# Redesigning a minibinder for acylphosphatase, swap by swap

The surface this binder covers centres on a glycine-rich loop and the start of the helix that follows it, where an arginine and a tyrosine sit side by side. It belongs to an acylphosphatase from Planctomycetota, and our 92-residue minibinder lays two helices across it.

Target sequence: MIVSKRVVYSGRVQGVGFRYATQELADGFAVAGYVRNLPNGQVEVVAQGAPEEVEAFLAAIARRMTGYIGETSVHDVPAEDFKGFRIRH

Starting binder: MEEFEKEILKLLNEIDDALEILAEEHPDKGKEIDKMFDLMRKIYDSGKVDDLLKFIEYVKEQANKGGFNKDSMKKLLKIAYKLLKLIKKYEQ

Folding the sequences together gives this model.
Amino acid sequence: MIVSKRVVYSGRVQGVGFRYATQELADGFAVAGYVRNLPNGQVEVVAQGAPEEVEAFLAAIARRMTGYIGETSVHDVPAEDFKGFRIRH
Amino acid sequence: MEEFEKEILKLLNEIDDALEILAEEHPDKGKEIDKMFDLMRKIYDSGKVDDLLKFIEYVKEQANKGGFNKDSMKKLLKIAYKLLKLIKKYEQ
Repeated sequence: MIVSKRVVYSGRVQGVGFRYATQELADGFAVAGYVRNLPNGQVEVVAQGAPEEVEAFLAAIARRMTGYIGETSVHDVPAEDFKGFRIRH
Repeated sequence: MEEFEKEILKLLNEIDDALEILAEEHPDKGKEIDKMFDLMRKIYDSGKVDDLLKFIEYVKEQANKGGFNKDSMKKLLKIAYKLLKLIKKYEQ
């Protein structure tokens, strides 16, 4: 079973190495998807994989970026054909 | 002034982008890249010239040691000096 989640982070999330940290963390989990900056100053993560892997990955992001994240929005989205986890522009 | 804050954030985003490129160019330099990001975050958190100067000095030190793409390091320093000029105005 795989899940795909779209997560939007608000706060002091751009200009702080969020995308780099997320991509580095992704290497430690069996997840696919992407991270990107949104024009409105938010950061979007789409993470796809086994539910336990996706949950652990998102928890790791929250821990790494403690103090920068103000709000987090999580929604289930349809699975896509991702090739690994990449920073998207 | 709101224009100052917007320009500061723009330059911090440019540093962020430049460090991402540097990290992709040098997958074997993770320790140094991590420290550059840590120093960048300190600039963001404090807004102080002293923290930006620490970032600039570390990047210059790494550039002098070699092993990083010269053009990428030069671009990073150019953005950092532009930010230095802006922060000095803000601290007035």

All structures and binding effects here are computed predictions, not laboratory measurements. Each step makes one or two swaps in the binder and is compared with the baseline, the best design so far.

## Glutamate 20 to arginine, isoleucine 33 to phenylalanine

With these swaps, the modelled interaction gets much weaker. The binder's Glu20, on helix 1, forms a salt bridge with target Arg19, while Ile33, on helix 2, rests against target Tyr20. The variant has no reliable pose, though repulsion between the arginines is a plausible problem.

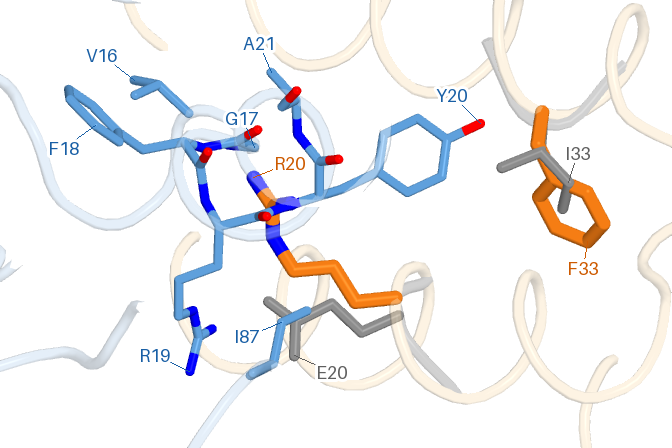
Glutamate 20 to arginine and isoleucine 33 to phenylalanine, overlaid on the earlier pose near target Arg19 and Tyr20, with old side chains gray, new ones orange and target residues blue. Throughout, dashed lines are the polar contacts of just the one model drawn; the text follows the consensus of the predictions, so the two can differ.

## Glutamate 20 to serine, arginine 41 to threonine

This pair also weakens the modelled interaction sharply. Arg41, on binder helix 2, hydrogen-bonds to the backbone of target Val16 and lies against Val16 and Tyr68. The short replacements probably cannot reach the old partners, and the binder's placement becomes uncertain.

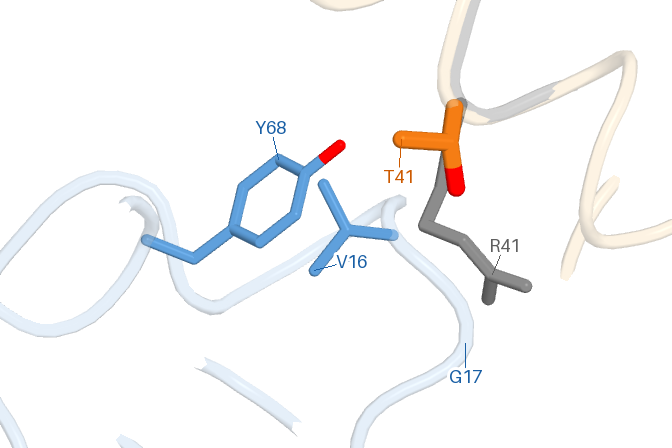
Arginine 41 to threonine, overlaid on the earlier pose beside target Val16 and Tyr68.

## Asparagine 13 to tyrosine, phenylalanine 37 to methionine

The modelled interaction becomes far weaker. On binder helix 1, Tyr13 leans on target Gln14 and Gly15 but gives up asparagine's hydrogen bond to the Gly15 backbone. On helix 2, Met37 keeps phenylalanine's partners, target Gly17 and Tyr20. Either the lost bond or the lost ring could be responsible.

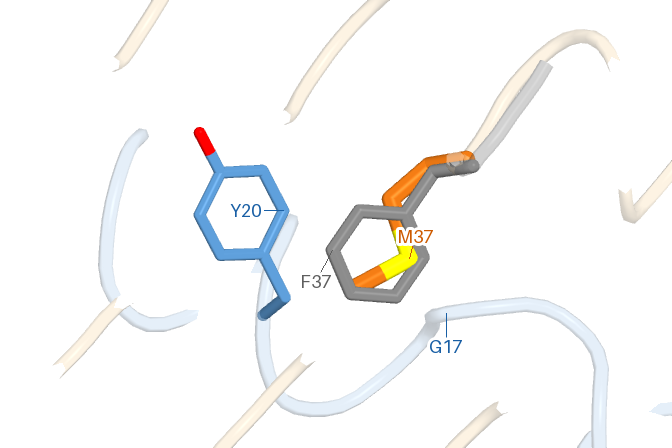
Phenylalanine 37 to methionine, with target Gly17 and Tyr20.

## Glutamate 20 to leucine, arginine 41 to phenylalanine

These hydrophobic swaps leave the modelled interaction much weaker. Both side chains still touch their old partners, but the salt bridge from position 20 to target Arg19 and the bond from position 41 to the target's Val16 backbone disappear. Packing seems a poor substitute, even with new hydrogen bonds elsewhere.

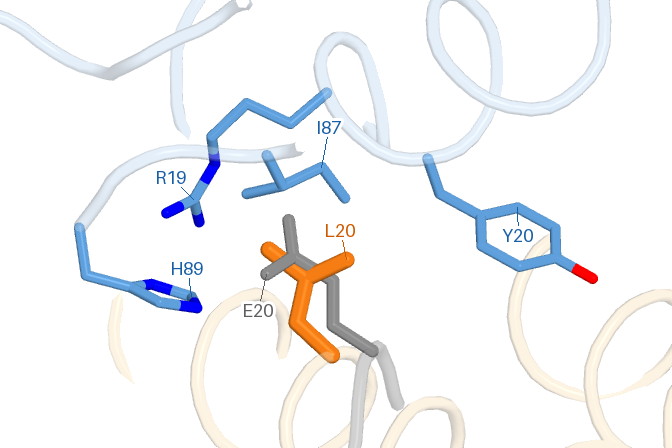
Glutamate 20 to leucine among target Arg19, Tyr20, Ile87 and His89.

## Arginine 41 to tryptophan

This swap alone makes the modelled interaction far weaker. No dependable pose emerges, but a rigid ring probably cannot imitate arginine, whose flexible stem and polar tip let it both pack against the target loop and bond to its backbone.

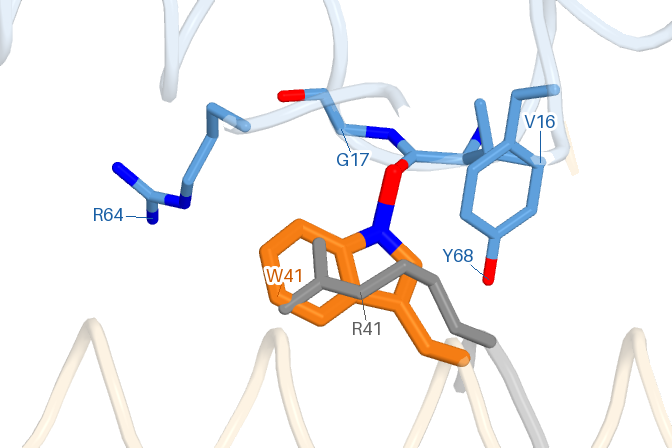
Arginine 41 to tryptophan near target Val16, Arg64 and Tyr68.

## Aspartate 16 to serine

Serine here greatly weakens the modelled interaction. Asp16, on binder helix 1, hydrogen-bonds to the backbone of target Gly15 and Gly17 and pairs with Arg19, whereas serine only grazes Gly17 and Arg19. Glycines leave their backbone NH groups accessible, which likely suits a carboxylate.

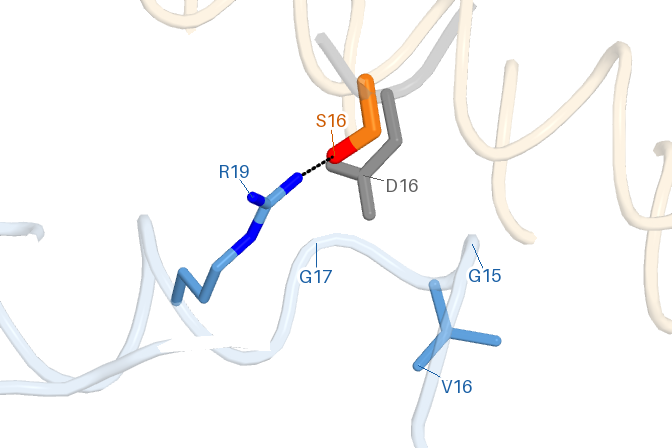
Aspartate 16 to serine beside target Gly15, Val16, Gly17 and Arg19.

## Phenylalanine 37 to asparagine

The modelled interaction gets weaker. The binder's Asn37 still meets target Tyr20 but no longer reaches Gly17. Helix 1 gains contacts with the loop, while its Asp16 loses the salt bridge to target Arg19. A broad ring apparently covers this patch better than a small amide.

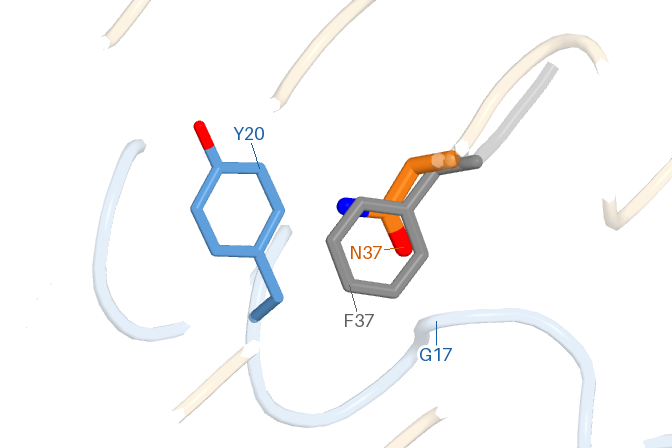
Phenylalanine 37 to asparagine, with target Gly17 and Tyr20.

## Aspartate 16 to tyrosine, isoleucine 33 to tyrosine

The result is a much weaker modelled interaction, with no trustworthy pose to inspect. Losing the binder's Asp16 carboxylate is a likely cause, given the serine result, though extra bulk beside target Tyr20 may contribute.

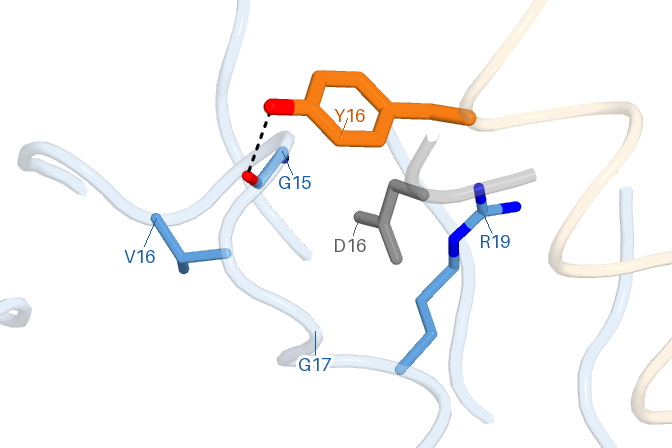
Aspartate 16 to tyrosine near target Gly15, Gly17 and Arg19.

## Tyrosine 44 to methionine, aspartate 45 to glutamine

Together, these helix 2 swaps weaken the modelled interaction greatly. Met44 still touches target Val16, and Gln45 still hydrogen-bonds to target Tyr68, although it no longer packs there. The target's Arg12 loses both the neighbouring ring and its salt bridge, which may explain the drop.

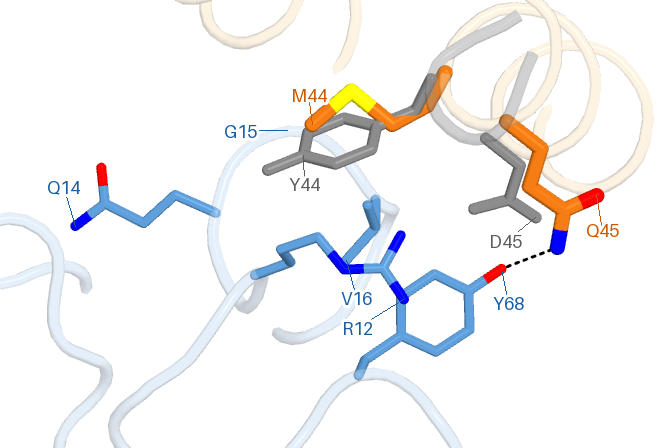
Tyrosine 44 to methionine and aspartate 45 to glutamine, with target Arg12, Val16 and Tyr68.

## Aspartate 17 to serine, tyrosine 44 to leucine

Here the modelled interaction weakens. On binder helix 1, Ser17 offers target Arg19 a hydrogen bond in place of a salt bridge, while Leu44 keeps target Val16 but loses Arg12. Either change could matter. The starting design is still the baseline.

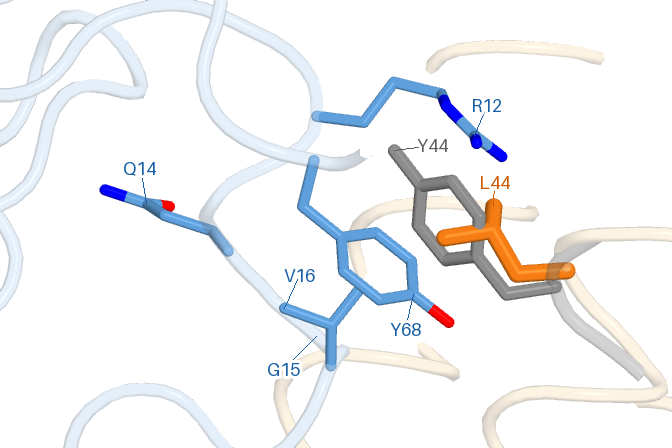
Tyrosine 44 to leucine near target Arg12 and Val16.

## Leucine 12 to phenylalanine

The modelled interaction gets stronger. Leu12, on binder helix 1, only brushes target Gly15, but phenylalanine settles against it. Because glycine has no side chain, a flat ring can probably lie close along its backbone. Phe12 joins the baseline.

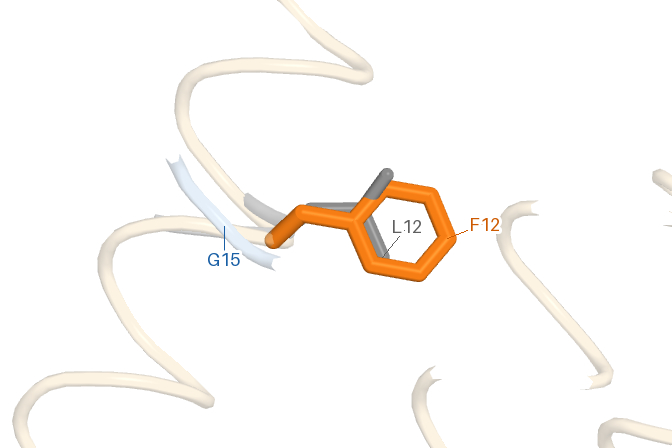
Leucine 12 to phenylalanine beside target Gly15.

## Aspartate 34 to methionine, aspartate 38 to tyrosine

Against the new baseline, the modelled interaction is weaker. On binder helix 2, Met34 removes a negative charge near target Glu24 and trades a hydrogen bond to target Tyr20 for packing. Position 38 makes no lasting contact either way. The binder's Arg41 also loses its bond to the target backbone, perhaps outweighing any relief from repulsion.

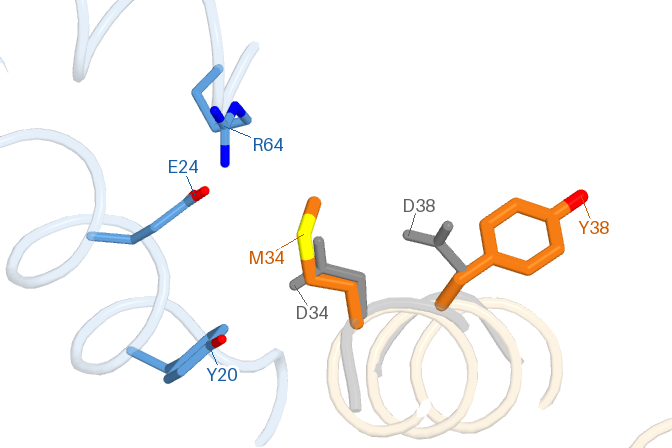
Aspartate 34 to methionine and aspartate 38 to tyrosine, with target Tyr20, Glu24 and Arg64.

## Leucine 9 to glutamine, aspartate 34 to asparagine

These swaps strengthen the modelled interaction, and both are carried forward. On binder helix 1, Gln9 bonds to the backbone of target Gln14, where leucine has no steady contact, and the binder's Asn13 gains a bond to Gln14 too. Asn34 gives up the bond to target Tyr20 for one to Glu24, turning a like-charged neighbour into a partner. Either swap could supply the gain.

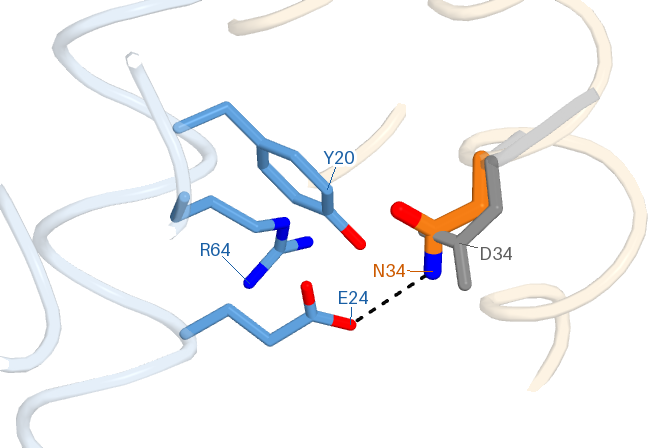
Aspartate 34 to asparagine near target Tyr20, Glu24 and Arg64.

## Leucine 19 to isoleucine, asparagine 34 to histidine

This step gives a weaker modelled interaction. The binder's His34 only skims target Tyr20, Glu24 and Arg64, and the hydrogen bond to Glu24 is gone. That seems the likelier cause, since binder position 19 has no steady target contact, although an effect within helix 1 remains possible.

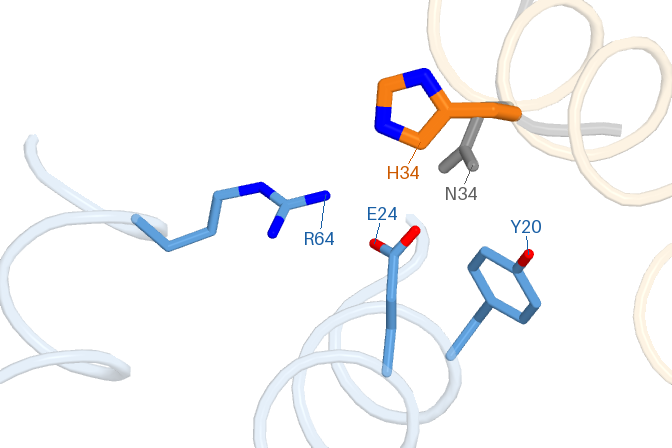
Asparagine 34 to histidine, with target Tyr20, Glu24 and Arg64.

## Asparagine 34 to isoleucine, arginine 41 to lysine

Again the modelled interaction gets weaker. The binder's Ile34 rests on target Tyr20 instead of bonding to Glu24. Lys41 preserves the charge and the packing against target Val16 and Tyr68, but misses the backbone bond. Both lost bonds are plausible costs.

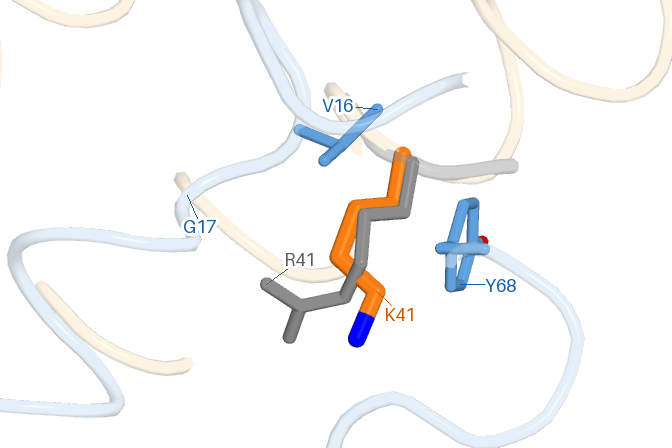
Arginine 41 to lysine beside target Val16, Gly17 and Tyr68.

## Phenylalanine 12 to leucine, methionine 40 to glutamine

The modelled interaction is essentially unchanged, so the baseline stays. Leu12 manages to pack against target Gly15 this time. On helix 2, Gln40 replaces methionine's packing against target Gly15 and Val16 with a bond to the Gly15 backbone. The binder's Asp16 gains a backbone bond to target Val16 but loses its salt bridge to Arg19. The swaps may offset each other, or both may matter little.

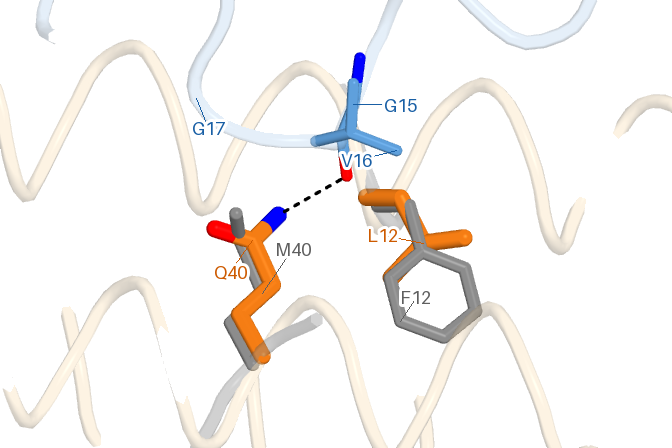
Methionine 40 to glutamine and phenylalanine 12 to leucine, with target Gly15, Val16 and Gly17.

## Methionine 40 to glutamine, tyrosine 44 to phenylalanine

With this pair, the modelled interaction grows stronger, and both swaps are kept. Gln40 again bonds to the backbone of target Gly15, and the binder's Asp16 makes the same trade as before. Phe44 retains contact with target Arg12 and Val16, suggesting that tyrosine's hydroxyl is dispensable. Neither swap is tested alone, so the credit cannot be divided.

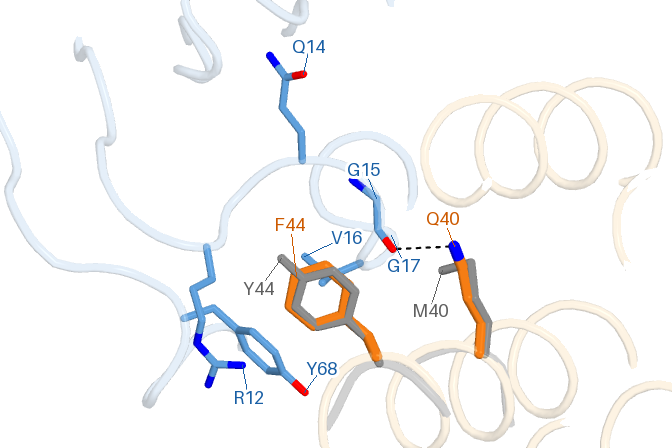
Tyrosine 44 to phenylalanine and methionine 40 to glutamine near target Arg12, Gly15 and Val16.

## What this target wants from a binder

The best design combines leucine 9 to glutamine, leucine 12 to phenylalanine, aspartate 34 to asparagine, methionine 40 to glutamine and tyrosine 44 to phenylalanine. Its modelled interaction is much stronger than the starting design's, and its interface is predicted with confidence.

Final binder: MEEFEKEIQKLFNEIDDALEILAEEHPDKGKEINKMFDLQRKIFDSGKVDDLLKFIEYVKEQANKGGFNKDSMKKLLKIAYKLLKLIKKYEQ

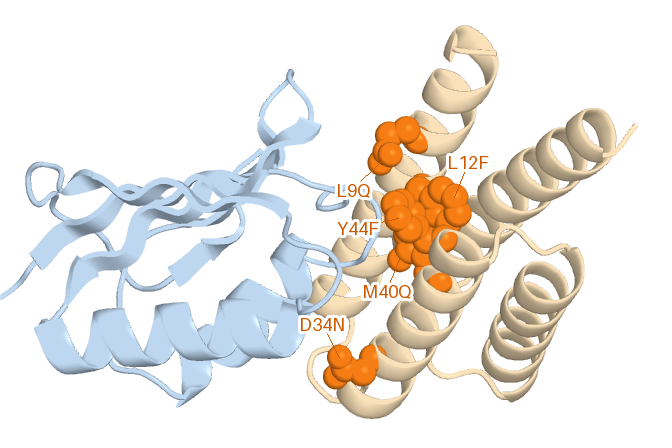
The final complex, with the target pale blue, the binder pale orange and side chains that differ from the start as orange spheres.

The predictions favor hydrogen bonds to the target's loop backbone from Gln14 to Gly17. The binder's Asp16 and Arg41 have the clearest support, since replacing either alone is very costly, and its Gln9, Asn13 and Gln40 extend that network.

Around those bonds, they favor aromatic rings: binder position 12 on target Gly15, position 37 across target Gly17 and Tyr20, and position 44 against target Arg12 and Val16. Evidence from paired swaps also supports acids at binder positions 17 and 20 facing target Arg19, an acid at 45 facing target Arg12, and a neutral amide at 34 facing target Glu24.

The same predictions argue against shrinking or enlarging the binder's Asp16, replacing its Arg41, removing the rings at 37 and 44, or setting like charges together. Above all, they discourage trading a backbone hydrogen bond or a salt bridge for bulk alone.